Target, a MerR-type helix-turn-helix domain protein from Actinomycetes: MTTYRISQLAERSGVPATTLRFYEDAGLLPADRTPSGYRVYGEDAVERLAFISSAKLLGLALEEIRELLDVREEGVCASVRARMLPLAADRIAETDGRIAELRAFSAWCRRIGSGSFAAGHRTARKPCP

Starting antibody Fv, heavy and light chains: VH: QVQLKQSDAELVKPGASVKISCKASGYTFTSSSIHWVKQKPEQGLDWIGYIIPILGFEKYNEKFKDKVTLTADKSSSTASMHLNSLTSEDSAVYFCKRAKIRGDYWGQGTTLTVSS VL: DILMTQSHKFMSTSVGDRVSITCKASQDIRGYLAWYQQKPGRSPKVLIYSGYNRYTGVPDRFTGSGSGTDFTLTISNVQSEDLTDYFCQQYKKSPYTFGVGTKLELK

Folding the sequences together gives this model.
């Protein structure tokens, strides 16, 4: 049975140790303790952290994520998945729109920076974000 | 600033239904789940269930599954608990609460009295 | 369901004393435990989460300890406003059950 100390879990999961401590303090990632008092985590912690990261991308708050983690462990995933799919679709649409906005602004910045008139042009001197 | 305002005390007859509301203010309603808790006089607390407003997802304690229905109205920032087929065993104080990490907020409680 | 047992419904103490309130889970809940204080006619107020972490604004005299199945809330230097009810709650697995409570009374 593989166990991890907090630094090993950070490496394994890609989540910084300070974030792991915050998650533990918030009740998302409770740890077992060694006899000497060090935190230890099992492989289920890695899967839990992957879910937390994905759910945050959907805009869920950490308390809701903790509650969904408990439901997921109970095996009632289908109804949760069905509720999450429209949310994920909305988030994808928002992100695509944001990418399009950034690309347009980048193109505007390049025209200003590469054009011989950009330095003297009052409207062209608006900063890029 | 975060505030959960519950509806007023109710006095109802056995067999009726009742709705207890919980209006949220001072935060974005969809950002947290709303939990419901029952407290009978001189007894402990019973966890009823929660609703996650952004998902419309409800989880119930099996003890209350046939008694209680939880809803949330995002436009009015109001969570509601519907109790059906009331008996004297349903007489209690009912609390809504928002669990937010490092900030746990409770409504003031709604006293329900079921009496003939 | 996970049963939460508080072995003493009533405990007597004096202002300035140290008192420990216990809570036992019927199965391993790791550290998924909270302690609540409730004054008469008021809503519960969380004191401790994750078994040992004090919520913001909770006085240092309140200390949570334990893990697994056995948990303790210790109140050092008891104040008169501390003479009220205390509940534990597990949030490891739904239903998120409470202990029946311990009333702390003046000796």
């Amino acid at each position: 049975m593989t166990t991890y100390r907090i630094s090993q879990l950070a490496e394994r999961s890609g989540v910084p140790a300070t974030t792991l401590r915050f998650y533990e303090d918030a009740g998302l990632l409770p740890a077992d303790r060694t006899p000497s008092g060090y935190r230890v985590y099992g492989e289920d912690a890695v899967e839990r952290l992957a879910f937390i990261s994905s759910a945050k991308l959907l805009g869920l708050a950490l308390e809701e994520i903790r509650e969904l983690l408990d439901v997921r462990e109970e095996g009632v995933c289908a109804s949760v998945r069905a509720r999450m799919l429209p949310l994920a679709a909305d988030r994808i649409a928002e992100t695509d729109g944001r990418i399009a906005e950034l690309r347009a602004f980048s193109a505007w910045c390049r025209r200003i920076g590469s054009g011989s008139f950009a330095a003297g042009h009052r409207t062209a001197r608006k900063p890029c974000p | 600033q975060v505030q959960l305002k519950q509806s007023d005390a109710e006095l109802v007859k056995p067999g009726a239904s009742v709705k207890i509301s919980c209006k949220a203010s001072g935060y974005t309603f969809t950002s947290s789940s709303i939990h419901w808790v029952k407290q009978k006089p001189e007894q402990g607390l019973d966890w009823i269930g929660y609703i996650i407003p952004i998902l419309g997802f409800e989880k119930y304690n099996e003890k209350f599954k046939d008694k209680v229905t939880l809803t949330a109205d995002k436009s009015s920032s109001t969570a509601s608990m519907h109790l059906n087929s009331l008996t004297s065993e349903d007489s209690a104080v009912y609390f809504c609460k928002r669990a937010k990490i490092r900030g746990d907020y409770w409504g003031q409680g709604t006293t329900l009295t079921v009496s003939s | 369901d996970i049963l939460m047992t508080q072995s003493h419904k009533f405990m007597s103490t004096s202002v300035g004393d140290r008192v420990s309130i216990t809570c036992k889970a019927s199965q391993d809940i790791r550290g998924y435990l909270a302690w609540y204080q409730q004054k008469p006619g008021r809503s519960p107020k969380v004191l401790i989460y994750s078994g040992y972490n004090r919520y913001t604004g909770v006085p240092d005299r309140f200390t949570g300890s334990g893990s697994g199945t056995d948990f303790t809330l210790t109140i050092s230097n008891v104040q008169s406003e501390d003479l009220t009810d205390y509940f534990c709650q597990q949030y490891k697995k739904s239903p998120y059950t409470f202990g029946v409570g311990t009333k702390l009374e003046l000796k």

The target site is largely helical, with acidic residues (Glu63, Glu64, Glu67, Asp70, Glu74) beside a hydrophobic patch (Leu60, Leu68, Val71, Val80, Met84, Leu87) and a loop around Gly27. Numbering runs sequentially along each chain. All structures and binding effects here are predicted from computer models, not measured.

Light Ser50 hydrogen-bonds to the backbone of target Asp25. How does mutating light serine 50 to tyrosine affect the starting design?

Prediction: It probably matches it, so the start remains the running best. The ring lies against target Asp25 and Gly27, while light Tyr32 and Asn53 gain hydrogen bonds to that backbone, apparently an even trade.

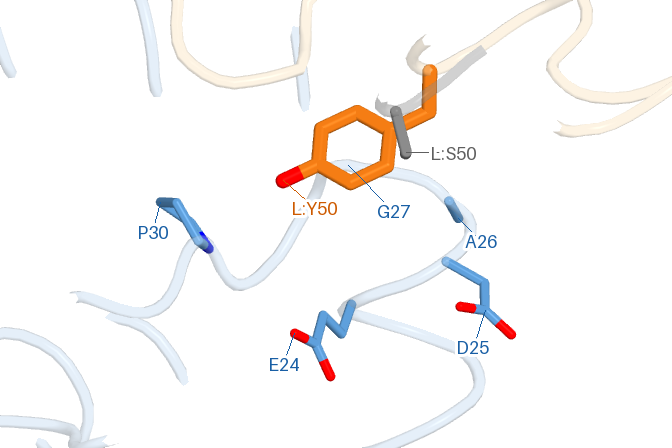
Light serine 50 to tyrosine near target Asp25 and Gly27, with the old side chain gray, the new orange and the target blue. These views use one predicted model apiece and draw its polar contacts as dashes; the text counts only contacts that most of the models share.

Heavy Ser33 hydrogen-bonds to target Glu67, and heavy Leu55 contacts target Leu60, Leu68, Arg83 and Met84. How do heavy serine 33 to glycine and leucine 55 to valine change binding?

Prediction: They erode it severely, and no reliable complex emerges. Losing the hydroxyl, shortening the hydrophobic side chain, or both could be responsible.

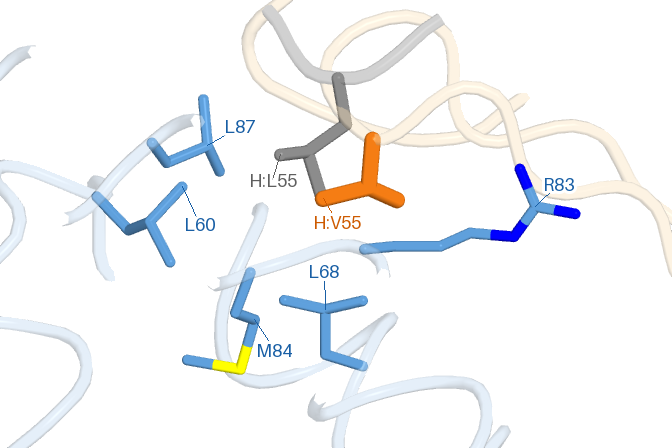
Heavy leucine 55 to valine near target Leu60, Leu68 and Met84.

Heavy Ala99 rests against target Glu63, and light Arg30 against target Pro30. Would heavy alanine 99 to asparagine and light arginine 30 to asparagine disrupt binding?

Prediction: No, binding looks undisturbed, and the running best stands. Heavy Asn99 hydrogen-bonds to target Glu67 and light Asn30 still meets target Pro30, suggesting that this contact needs no charge.

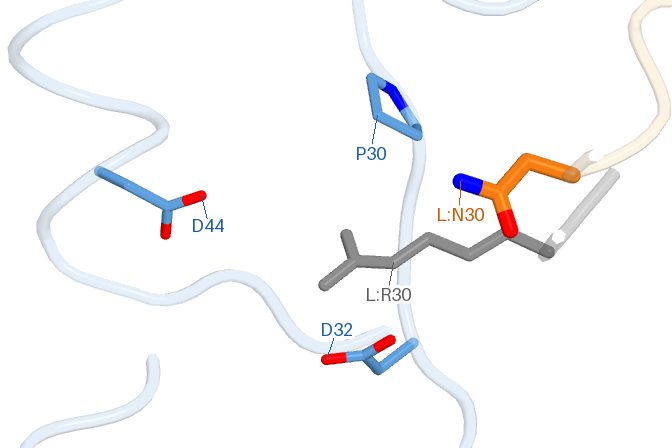
Light arginine 30 to asparagine near target Pro30.

Heavy Phe57 covers target Val71 and Val80, and light Arg30 touches target Pro30. How does a design with heavy phenylalanine 57 to glutamate and light arginine 30 to isoleucine compare with the running best?

Prediction: It probably underperforms by a wide margin, with no dependable pose. A charge on hydrophobic valines is the likelier culprit, though neither mutation is tested alone.

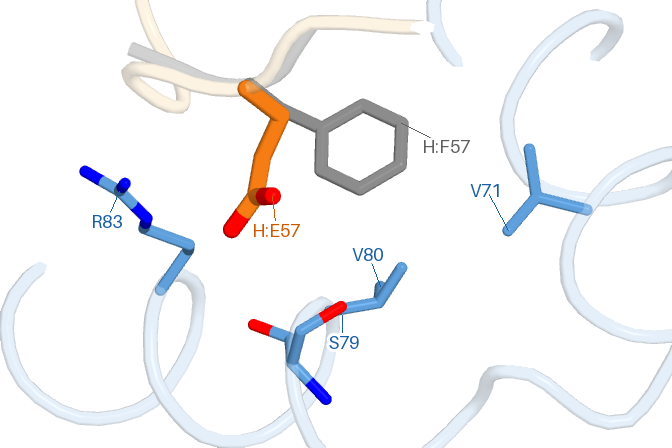
Heavy phenylalanine 57 to glutamate, laid onto the earlier pose, near target Val71 and Val80.

Heavy Ser33 offers its hydroxyl to target Glu67. What does heavy serine 33 to alanine do to binding?

Prediction: It erodes binding and leaves the pose uncertain. Alanine is nearly serine's size, so the missing hydrogen bond is the likely cause.

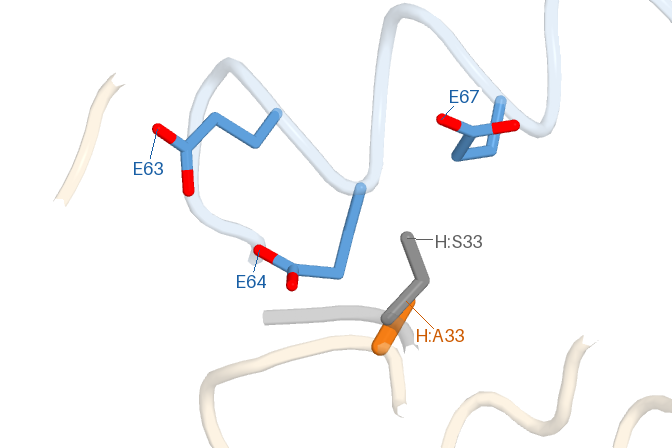
Heavy serine 33 to alanine near target Glu64 and Glu67.

Light Lys93 has no steady hold on the target. Would light lysine 93 to arginine disrupt binding?

Prediction: No, it enhances binding and becomes the running best. Arg93 only grazes target Asp70, though its longer reach may suit this acidic surface. Heavy Ser31, Ser33 and Lys100 gain hydrogen bonds to target Gly59, Glu64 and Glu63 respectively. Heavy Ser32 loses its bond to target Glu64, and heavy Leu55 leaves target Leu60, so the benefit may be indirect.

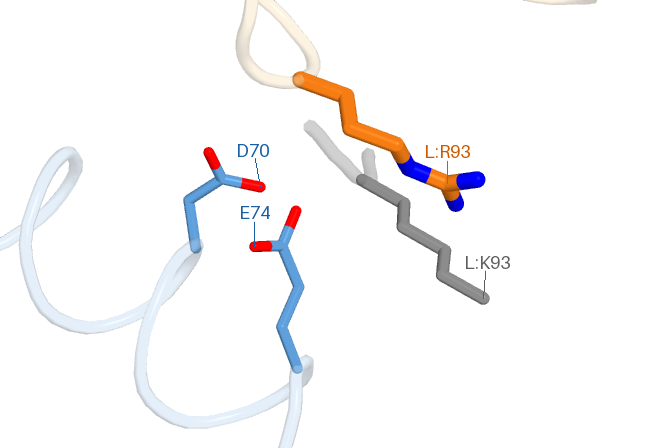
Light lysine 93 to arginine near target Asp70 and Glu74.

Heavy Ser32 brushes target Glu64, while heavy Lys100 holds target Glu63 by a salt bridge and a backbone hydrogen bond. How does a design with heavy serine 32 to tyrosine and lysine 100 to histidine compare with the running best?

Prediction: It probably underperforms. Tyr32 settles against target Ala61 and Glu64, but the mostly neutral His100 hardly reaches target Glu63. The lost charge pair plausibly outweighs the added packing.

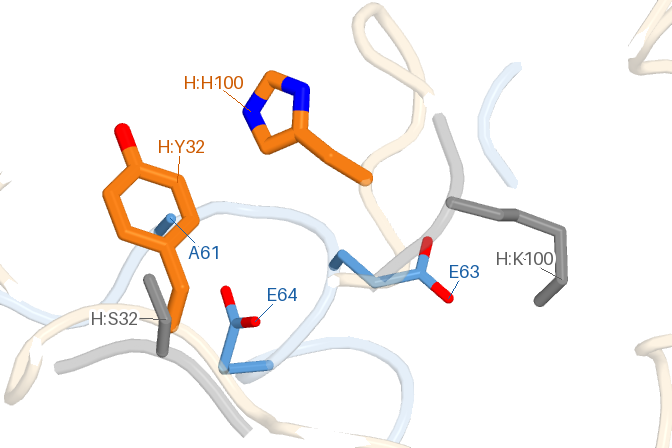
Heavy serine 32 to tyrosine and lysine 100 to histidine near target Ala61, Glu63 and Glu64.

Heavy His35 hydrogen-bonds to target Glu67, and the heavy Gly56 backbone to target Arg83. How do heavy histidine 35 to asparagine and glycine 56 to histidine change binding?

Prediction: They erode it sharply, leaving no trustworthy pose. The shorter asparagine may fall short of Glu67, or the ring at 56 may fit poorly.

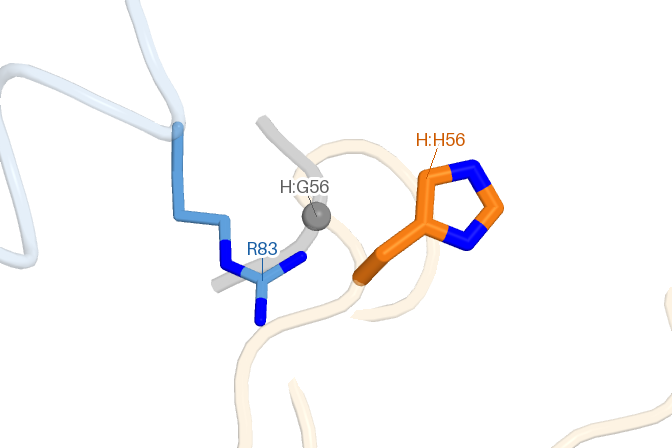
Heavy glycine 56 to histidine near target Arg83.

Heavy Gly56 bonds to target Arg83 through its backbone; light Tyr32 hydrogen-bonds to target Gly27 and lies against it and target Arg66. Would heavy glycine 56 to asparagine and light tyrosine 32 to leucine disrupt binding?

Prediction: No, they enhance it, and both carry forward. Leu32 stays against target Gly27, Asn56 makes no lasting contact, and heavy Lys100 loses its backbone bond to target Glu63. These contacts do not explain the gain.

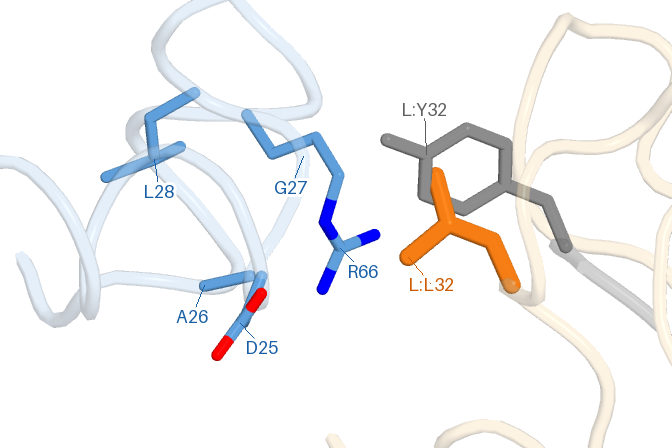
Light tyrosine 32 to leucine near target Gly27 and Arg66.

Heavy Ser32 skims target Glu64, and heavy Ile54 only grazes target Leu58, Leu60 and Leu87. How does a design with heavy serine 32 to alanine and isoleucine 54 to leucine compare with the running best?

Prediction: It probably outperforms it and takes its place. Leu54 nestles against target Gly59, Leu60 and Leu87, while Ala32 remains marginal. Light Tyr52 gains a hydrogen bond to target Asp25, and heavy Ser33 lets go of target Glu64. Leucine's different branching may fit the patch better, although the mutations arrive together.

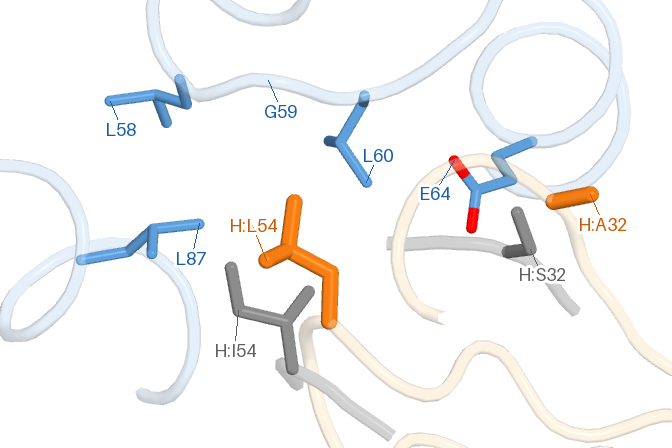
Heavy isoleucine 54 to leucine and serine 32 to alanine near target Leu60, Glu64 and Leu87.

Heavy Lys59, paired with target Glu74 at the start, now has no steady partner; light Leu32 touches target Ala26 and Gly27. What do heavy lysine 59 to aspartate and light leucine 32 to tyrosine do to binding?

Prediction: They erode it badly, and no convincing complex forms. Earlier designs accommodate light Tyr32, so suspicion falls on repulsion between Asp59 and target Glu74.

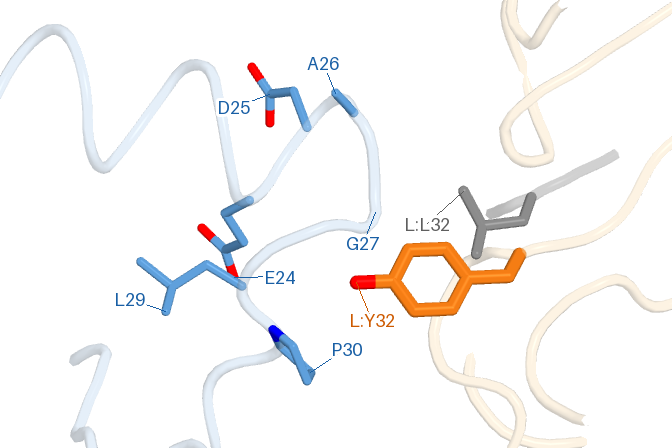
Light leucine 32 to tyrosine near target Ala26 and Gly27.

Heavy Ile52 sits against target Glu64 and Leu68, and heavy Leu54 against target Gly59, Leu60 and Leu87. Would heavy isoleucine 52 to leucine and leucine 54 to aspartate disrupt binding?

Prediction: Yes, binding is severely disrupted, with no reliable pose. Placing a charge among leucines is probably costly, and the new shape at 52 may contribute.

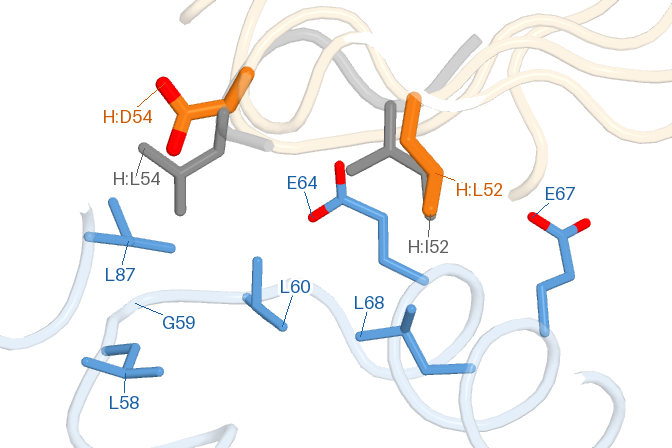
Heavy isoleucine 52 to leucine and leucine 54 to aspartate near target Leu60, Leu68 and Leu87.

Heavy Ser31 makes only glancing contact with target Ala61 and Glu64. How does a design with heavy serine 31 to arginine compare with the running best?

Prediction: It probably outperforms it and becomes the new running best. Arg31 hydrogen-bonds to the backbone of target Gly59 and Leu60 and lies along Ala61, so a long donor seems to suit this loop. Heavy Ile101 also reaches target Arg66 and light Ser94 bonds to target Glu74, while heavy Phe57 leaves target Arg83.

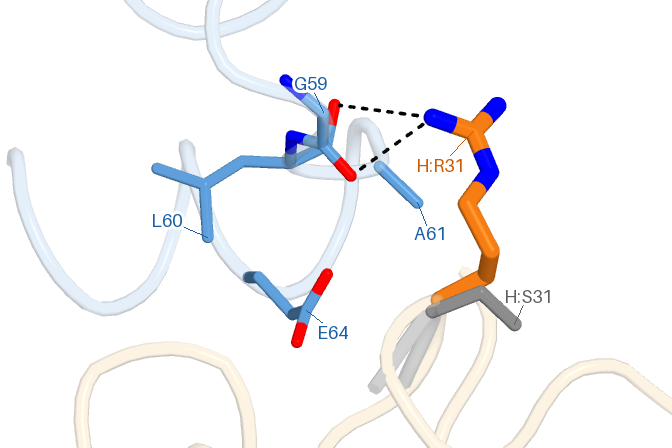
Heavy serine 31 to arginine near target Gly59, Leu60 and Ala61.

Heavy Ser33 still hydrogen-bonds to target Glu67. How does heavy serine 33 to phenylalanine change binding?

Prediction: It erodes binding greatly, and the pose becomes unreliable. Like glycine and alanine, phenylalanine lacks the hydroxyl, and its bulk may add crowding.

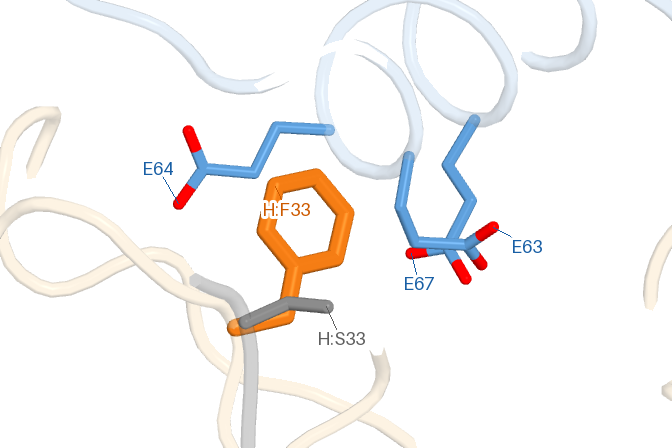
Heavy serine 33 to phenylalanine near target Glu64 and Glu67.

Heavy Asn56 now has a backbone hydrogen bond to target Arg83, and light Ser50 just brushes target Asp25. Would heavy asparagine 56 to glutamine and light serine 50 to valine disrupt binding?

Prediction: No, binding looks undisturbed, and the running best stays. Gln56 keeps the backbone bond and Val50 remains peripheral, which may explain the tolerance. Heavy Ile101 loses target Arg66 and light Tyr52 loses target Asp25, without evident cost.

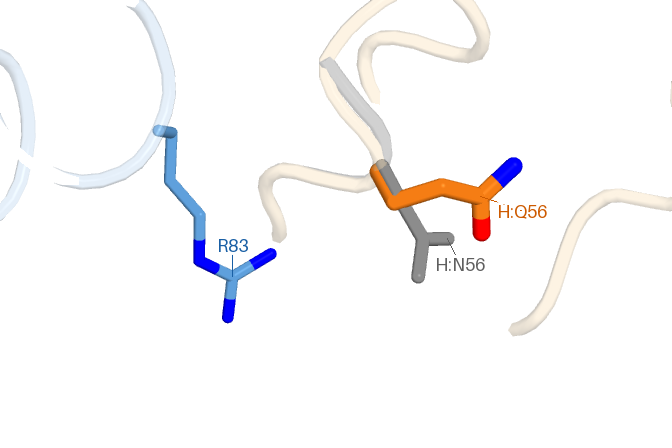
Heavy asparagine 56 to glutamine near target Arg83.

The best design overall carries heavy Arg31, Ala32, Leu54 and Asn56 with light Leu32 and Arg93. It is predicted to bind far better than the start, with moderate confidence in its interface.

Its sequence: VH: QVQLKQSDAELVKPGASVKISCKASGYTFTRASIHWVKQKPEQGLDWIGYIIPLLNFEKYNEKFKDKVTLTADKSSSTASMHLNSLTSEDSAVYFCKRAKIRGDYWGQGTTLTVSS VL: DILMTQSHKFMSTSVGDRVSITCKASQDIRGLLAWYQQKPGRSPKVLIYSGYNRYTGVPDRFTGSGSGTDFTLTISNVQSEDLTDYFCQQYKRSPYTFGVGTKLELK

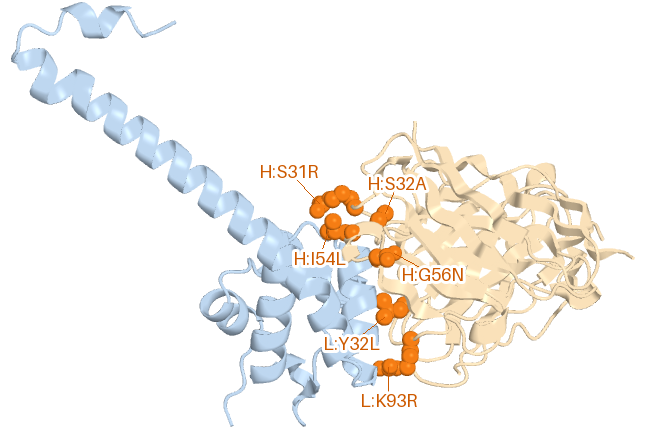
The final complex, with the target pale blue, the binder pale orange and the changed side chains as orange spheres.

What does this target want from a binder? The predictions favor hydrophobic side chains at heavy 52, 54, 55 and 57, covering the patch around target Leu60, Leu68, Val80 and Leu87, with heavy Ile101 against target Phe22 and Leu62. They favor hydrogen-bond donors facing the acidic helix: heavy Ser33 and His35 at target Glu67, light Ser94 at target Glu74, and light Tyr96 at target Asp70.

Positive residues are favored too. In the final model, light Arg93 forms salt bridges with target Asp70 and Glu73, heavy Lys59 pairs with target Glu74, and heavy Arg31 grips the target backbone at Gly59 and Leu60. Light 50 appears forgiving.

The predictions argue most directly against replacing heavy Ser33. On evidence from paired mutations only, they also discourage acidic residues at heavy 54, 57 and 59, and giving up heavy His35 or Lys100.